Designing a minibinder for a Citrobacter freundii glycerophosphotransferase family protein

The target is a CDP-glycerol glycerophosphotransferase family protein from Citrobacter freundii, possibly a single domain of it.

Target sequence: MNNSPAVDHRLYQVLAQTSRKKTKNKKRILFFDRDAFADNTKYLYLHMVKNPQLECIWCTWNEAVYDMLQKHHLPVHLLVKNNDETINLLLEAQIAIFCVNPHHSLHKNWSYFACLEGAKHIQLWHGISVKNLVMLPTY

Starting binder sequence: MKVFEITVSKDYEKKVSKHFKKSSLVKVLDENGDLLFSFDASSDKDLDFMADFVEDLVDDGIDFTLKIIEREN

A model of the two together, with the target as the first chain:
Amino acid sequence: MNNSPAVDHRLYQVLAQTSRKKTKNKKRILFFDRDAFADNTKYLYLHMVKNPQLECIWCTWNEAVYDMLQKHHLPVHLLVKNNDETINLLLEAQIAIFCVNPHHSLHKNWSYFACLEGAKHIQLWHGISVKNLVMLPTY
Amino acid sequence: MKVFEITVSKDYEKKVSKHFKKSSLVKVLDENGDLLFSFDASSDKDLDFMADFVEDLVDDGIDFTLKIIEREN
């Protein structure tokens, strides 16, 4: 039986409101990709993780990506459904960085996307150089 | 069915109690003596109370954690 979207919508609203009000961990920056460790998000993560003043964590649903990053001693969190550690990690994040549309990166669990509504969202456009976006004047 | 649980350290008990004397909030102690507040996610009334409660906790500088308890059927 299909559940009502209104129930999921109310859950989303409550989590999003909680996220917008909760005090953030100023050092915490979370990185997301669909199912890979790839793209501009990977390059930015590898650059930023070198800064000891930041808590840069790669968040993935993919156990193979999780295991690979663990073996290389890189900060990583495995996303699993209905996980209290994940909820509170997301609720307290200062910045969330996505390779593609954030909705698509977390589509499988939109309640986790709601937990990130209070974080600053940075989306790295697929196929568009970040340098070109930053350096492009109004010309 | 979903239930939201907010956990607040027992060290804040007086501050929380003085600030939140609403009859619909149910206080429960966990195994550590920390305060648990439960909200029925299917109840608009409970969700409104939760929103107000979170705002009050933040305004008072009270840290908290959140659980979502999901039951099948």

Every structure and binding effect described here is predicted by computation rather than measured.

What happens when the starting binder takes D48Q in its second helix, F64E in a loop and I68H in its fourth strand? The variant is predicted to bind worse. Neither design can be placed reliably on the target, so contacts cannot explain the drop. The starting design remains the parent sequence, on which the next step builds.

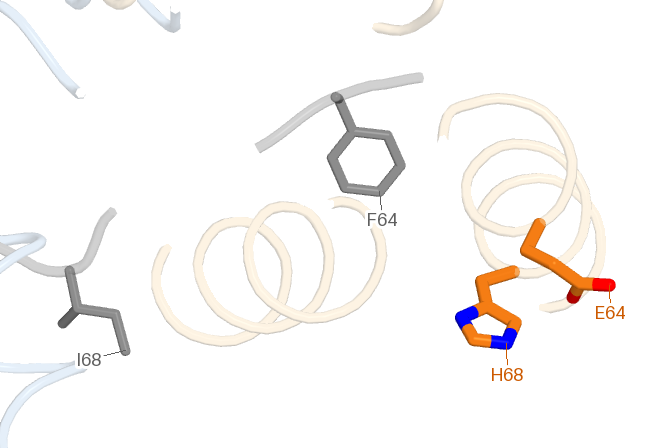
Edits I68H and F64E, with the old binder laid onto the new pose and no target residue near enough to draw; close-ups show old side chains in gray, new ones in orange and target residues in blue. Throughout, dashed lines are the polar contacts of just the one model drawn; only those that persist from model to model count as bonds in the text.

How does A51L, in the second helix, fare? It is computed to be strongly favorable. The binder now has a credible position, with its Leu51 resting against the target's Val14 and Gln17. Leucine reaches farther than alanine and probably supplies nonpolar surface that helps seat the helix. This variant becomes the parent sequence.

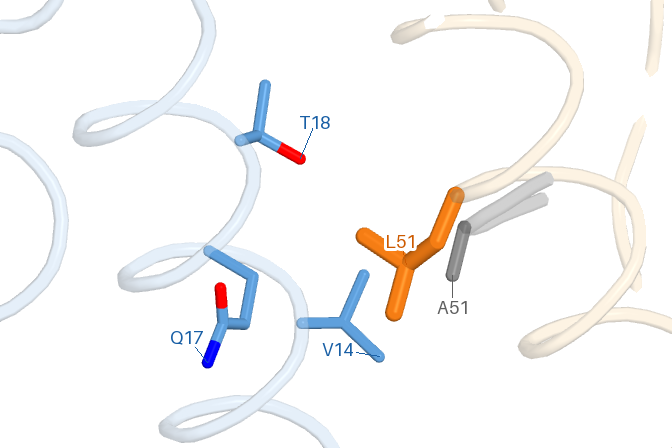
A51L beside the target's Val14, Gln17 and Thr18.

What does K67Y do in the fourth strand? The design is far inferior by the score. The binder's Lys67 lay against the target's Asp84, and with tyrosine the binding arrangement becomes uncertain. A flexible, positive side chain plausibly suits that acidic neighbor better than a neutral ring. Lys67 stays.

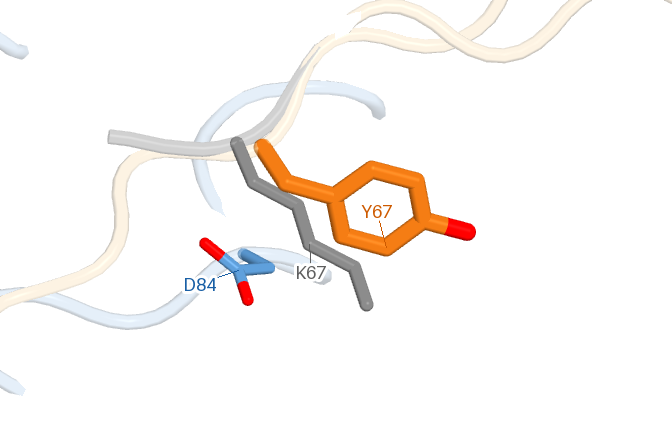
K67Y with the target's Asp84.

And F4E, in the first strand? This variant is predicted to bind much worse. The binder's Phe4 touched the target's Leu11, Val14 and Leu15, whereas the glutamate version has no dependable placement. Burying a charge against such a hydrophobic patch is costly, which likely accounts for the loss. The edit is dropped.

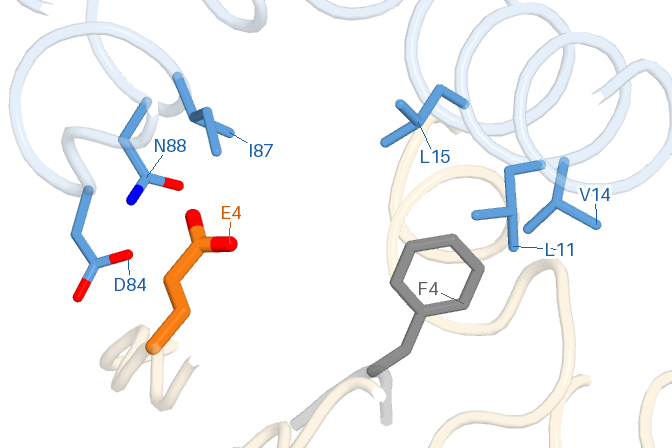
F4E laid onto the earlier pose, with the target's Leu11, Val14, Leu15, Asp84, Ile87 and Asn88.

What comes of combining A41E, L51Y and K67M? The set is computed to be highly unfavorable. The binder's loop residue Ala41 had no consistent contact, but Leu51 met the target's Val14 and Gln17, and Lys67 met its Asp84. The model can no longer settle on an interface. Crowding from tyrosine or the missing positive charge could be responsible, though no edit is isolated, and none is kept.

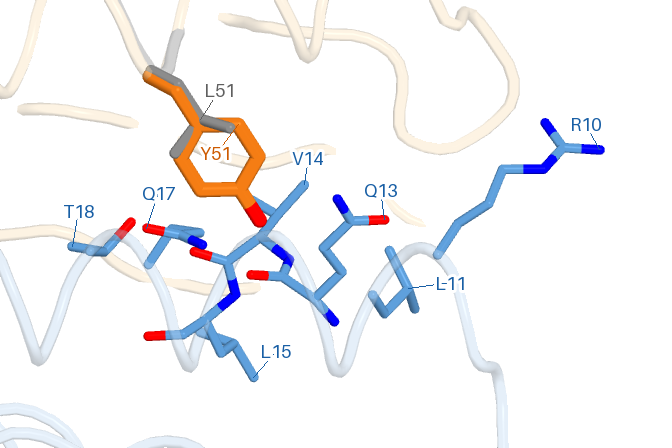
L51Y laid onto the earlier pose, with the target's Arg10, Leu11, Gln13, Val14, Leu15, Gln17 and Thr18.

How do F4I, M50Y and T65K fare together? The result is superior by the score. In the second helix, Tyr50 keeps methionine's contact with the target's Val14 and adds a hydrogen bond to its Thr18. In the fourth strand, Lys65 touches the target's Asn88, as threonine did, and also forms a salt bridge with Glu92. Ile4 retains only Leu11 of phenylalanine's target partners, and the binder's Lys2 loses its contact with that leucine. The new polar bonds may outweigh the lost packing, but the credit cannot be divided. All three edits enter the parent sequence.

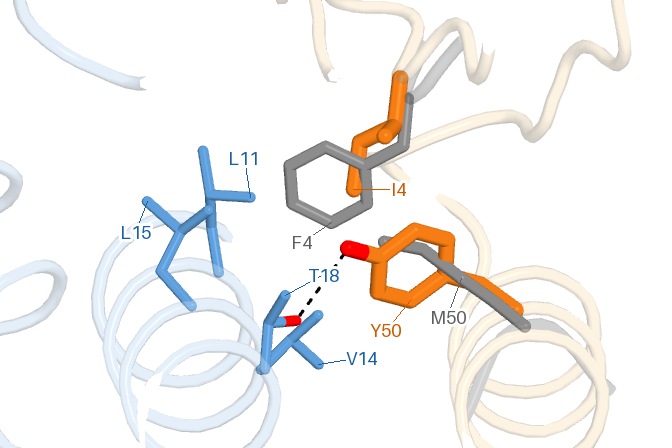
F4I and M50Y with the target's Leu11, Val14, Leu15 and Thr18.

What follows from L51F, E55R and K67R? Predicted binding is about the same. Phe51 covers the target's Val14 and Gln17 as leucine did. Arg55, in the second helix, gives up glutamate's salt bridge to the target's Lys21, while Arg67 gains one to its Asp84. The binder's Lys2 and Ile4 also pick up the target's Leu11 and Val14, respectively. Gains and losses may cancel, and the parent sequence stands.

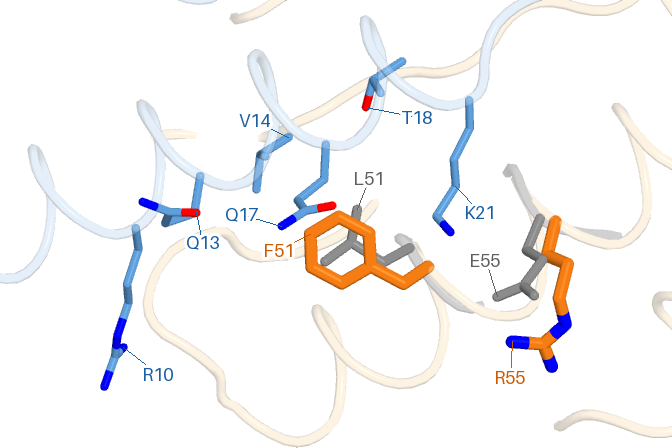
L51F and E55R with the target's Arg10, Gln13, Val14, Gln17, Thr18 and Lys21.

Where do D11K, Y50K and E55D lead? Together they are computed to be very unfavorable, and the binder's position becomes unclear. Its loop residue Asp11 had no regular partner. Lys50, however, replaces the ring that met the target's Val14 and Thr18 with a charged chain, and Asp55 is shorter than the glutamate that reached its Lys21. Either change could hurt, and the set is discarded.

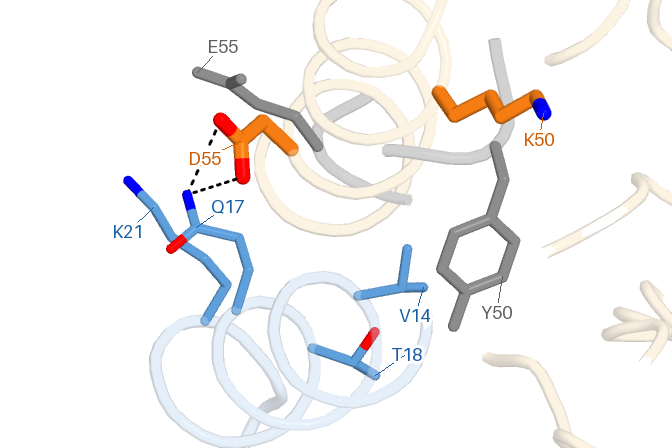
E55D and Y50K with the target's Val14, Gln17, Thr18 and Lys21.

What about Y50W alone? It is predicted to bind far worse. Trp50 spreads over the target's Leu11, Val14 and Leu15 but loses the hydrogen bond to Thr18. The binder's Val54 and Leu66 gain contacts with the target's Thr18 and Leu15, respectively, so more contact is not necessarily better. The lost bond may matter, but methionine also lacked it, which suggests the bulkier ring fits poorly too. Tyr50 stays.

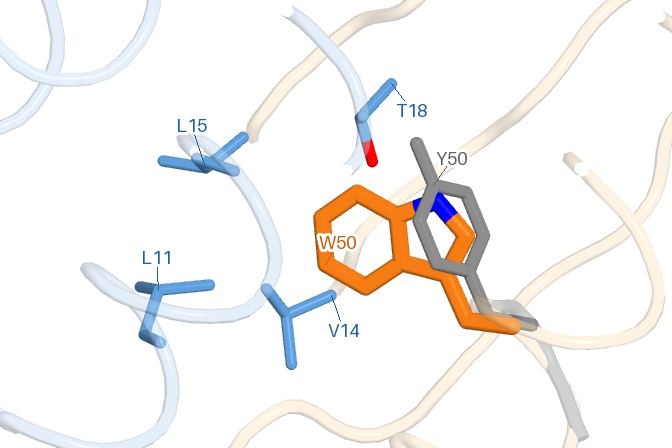
Y50W with the target's Leu11, Val14, Leu15 and Thr18.

How does the second helix respond to L47V, E55V and V58F? The variant is inferior by the score. Val47 keeps leucine's contacts with the target's Arg10 and Val14, and Phe58 extends from its Lys21 to Lys22. Val55 only grazes the target's Gln17 and Lys21, and the salt bridge is gone. Elsewhere, the binder's Lys2 and Ala41 gain the target's Leu11, and Ile4 gains its Val14. The lost charge pair may contribute, as may valine's weaker preference for helices. These edits are set aside.

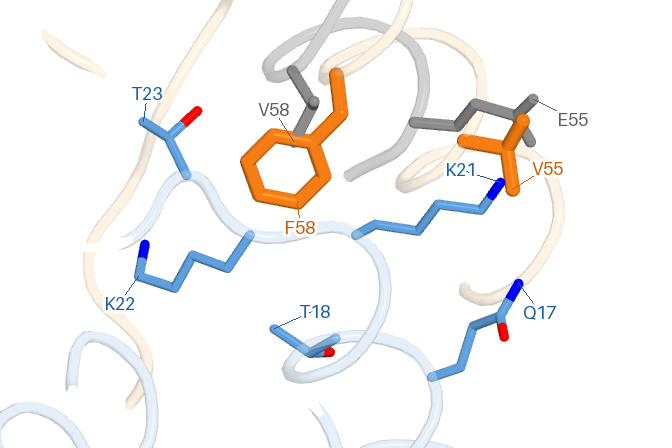
V58F and E55V with the target's Gln17, Thr18, Lys21, Lys22 and Thr23.

What is the effect of Y50Q, K65Q and K67E? Predicted binding is much worse, with no trustworthy arrangement of the complex. The edits remove the ring beside the target's Val14 and Thr18, neutralize the partner of its Glu92, and turn the neighbor of its Asp84 negative. Each is a plausible liability, and none is carried forward.

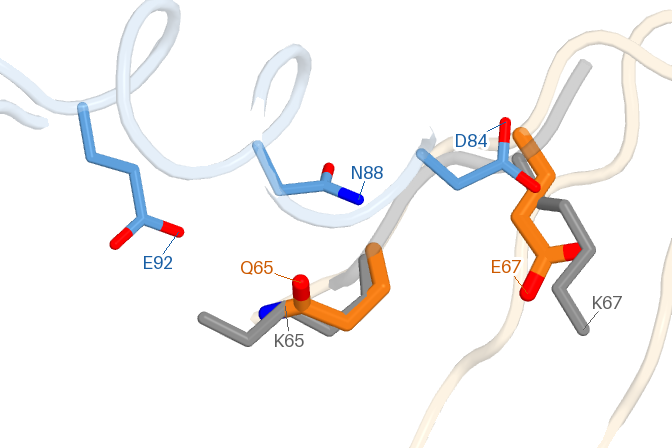
K65Q and K67E with the target's Asp84, Asn88 and Glu92.

What does I4L change? This edit is computed to be favorable. Leu4 touches the target's Leu11 just as isoleucine did, and the binder's Leu66 gains a contact with the target's Ile87. Leucine branches farther from the backbone, which may let the neighboring strands settle more closely onto the target. The variant becomes the parent sequence.

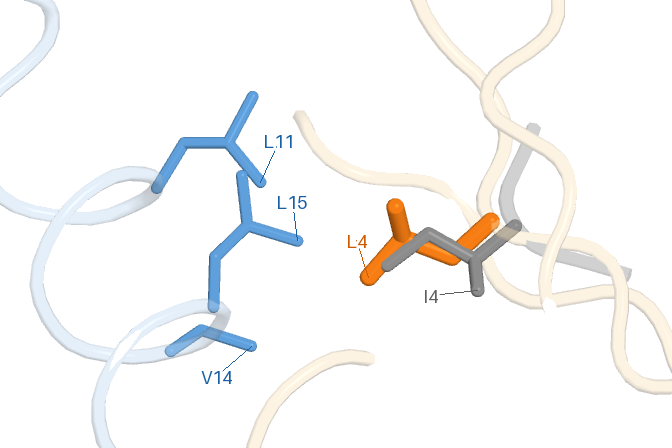
I4L with the target's Leu11, Val14 and Leu15.

How do H19K, D34N and D63P turn out? They are roughly neutral by the score. Binder positions 19, in the first helix, and 34, in the third strand, have no lasting target contact before or after. Pro63, in a loop, loses aspartate's salt bridge to the target's Lys22 but also removes a negative charge near its Glu92. Those effects may offset each other, and the parent sequence is retained.

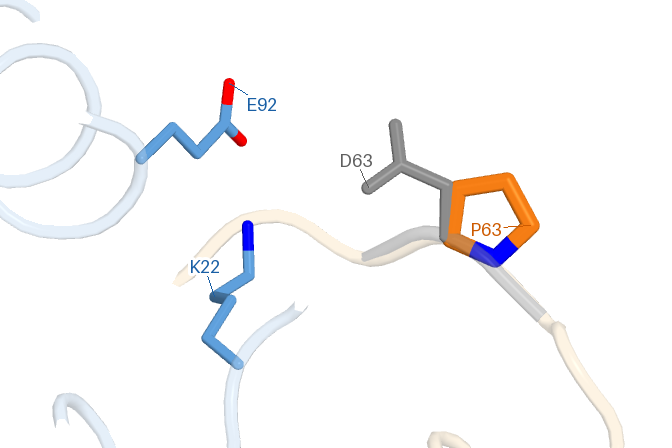
D63P with the target's Lys22 and Glu92.

And I68V? The design is predicted to bind about equally well. The binder's Ile68 spans the target's Leu15 and Ile87, while the shorter valine reaches only Ile87. The Leu15 contact seems dispensable here, but with nothing gained, isoleucine stays.

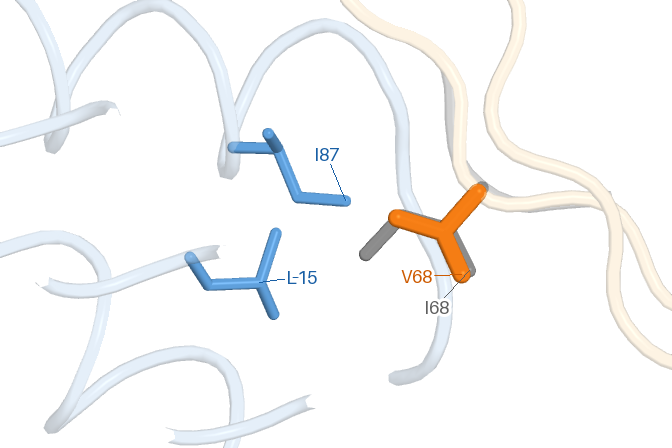
I68V with the target's Leu15 and Ile87.

What results from D44L, L47D and I68M? The combination is computed to be unfavorable. In the second helix, Leu44 still touches the target's Arg10 but cannot form aspartate's salt bridge, and Asp47 loses leucine's hold on Arg10 and Val14. Met68 keeps the target's Leu15 but loses its Ile87. Swapping the helix's acidic and nonpolar positions may mismatch both, although methionine could share the blame. The edits are not kept.

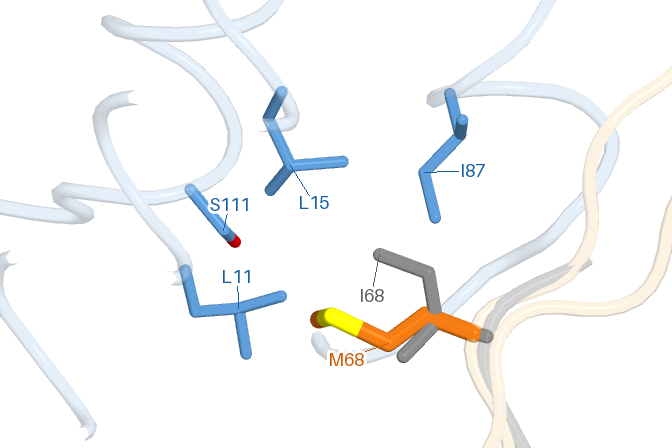
I68M with the target's Leu11, Leu15, Ile87 and Ser111.

How does the binder take A41G, Y50W and F64E? It is far inferior by the score, and its placement is unresolved. Before the edits, Ala41 just brushed the target's Leu11, Tyr50 met its Val14 and Thr18, and Phe64 lay against its Thr18 and Lys22. Y50W already caused a large drop alone and may suffice to explain this one. The parent sequence is unchanged.

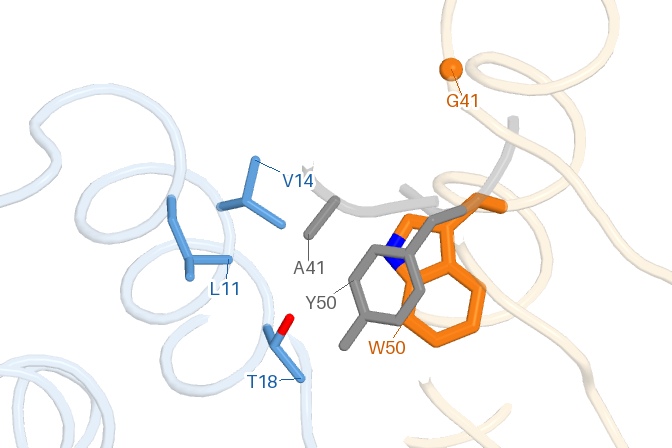
Y50W and A41G laid onto the earlier pose, with the target's Leu11, Val14 and Thr18.

What does K67R do by itself? Predicted binding is essentially unchanged. Arg67 keeps lysine's contact with the target's Asp84 and adds a salt bridge to it, yet brings no clear gain. Either positive side chain appears to serve, and lysine remains.

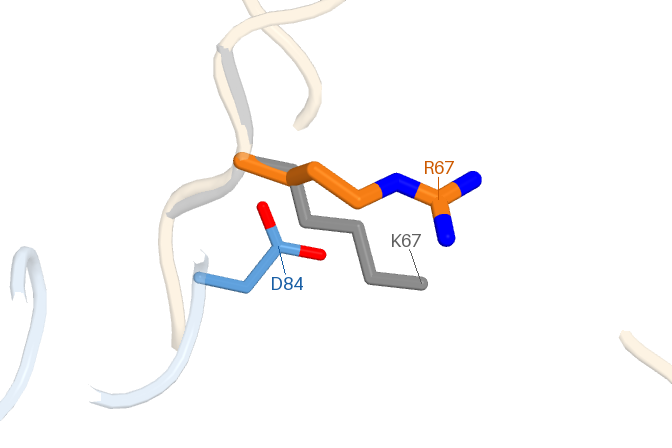
K67R with the target's Asp84.

And F64E by itself? The variant is predicted to bind worse. Glu64 preserves the contact and backbone hydrogen bond with the target's Lys22 and adds a salt bridge to it, but loses the ring's contact with Thr18. The binder's Asp63 meanwhile loses its own bridge to Lys22, while Leu51 gains a contact with the target's Lys21. The edit apparently trades one charge pair for another at the cost of aromatic packing, so Phe64 stays.

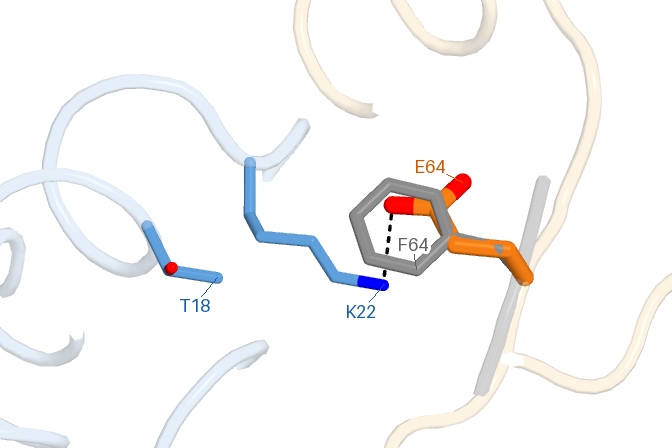
F64E with the target's Thr18 and Lys22.

The best design overall carries F4L, M50Y, A51L and T65K. It is predicted to bind far better than the start, and its interface is modelled with confidence.

Final binder sequence: MKVLEITVSKDYEKKVSKHFKKSSLVKVLDENGDLLFSFDASSDKDLDFYLDFVEDLVDDGIDFKLKIIEREN

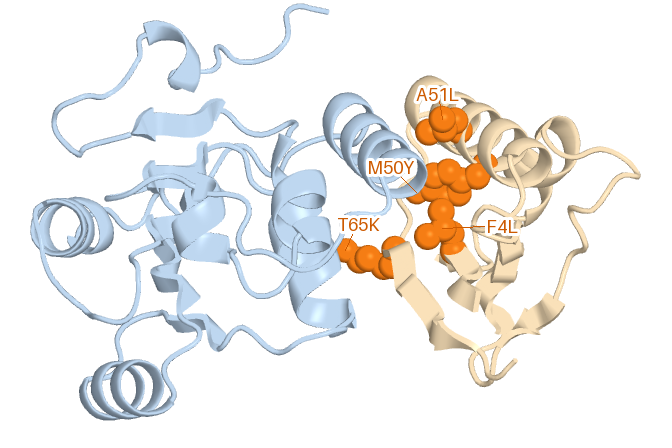
The whole final complex, with the target in pale blue, the binder in pale orange and side chains that differ from the start as orange spheres.

The predictions favor a nonpolar center over the target's Leu11, Val14, Leu15 and Ile87, supplied by the binder's Leu4, Leu47, Leu51, Leu66 and Ile68, with valine tolerated at 68. Leucine at 51 gives the largest gain, and leucine outperforms isoleucine at 4. Around the target's Thr18, they favor tyrosine at binder position 50, which both packs and hydrogen bonds, and phenylalanine at 64.

At the edges, the favored design matches charges, though these positions were mostly changed in groups. The binder's Asp44 and Asp48 pair with the target's Arg10, and its Glu55 with the target's Lys21. Along the fourth strand, Lys65 meets the target's Glu92, lysine or arginine at 67 faces its Asp84, and the backbone of Leu66 hydrogen bonds to its Asn88. The predictions argue against glutamate at binder positions 4 and 64, tryptophan at 50 and tyrosine at 67, and against assuming that an added contact or salt bridge will improve a design.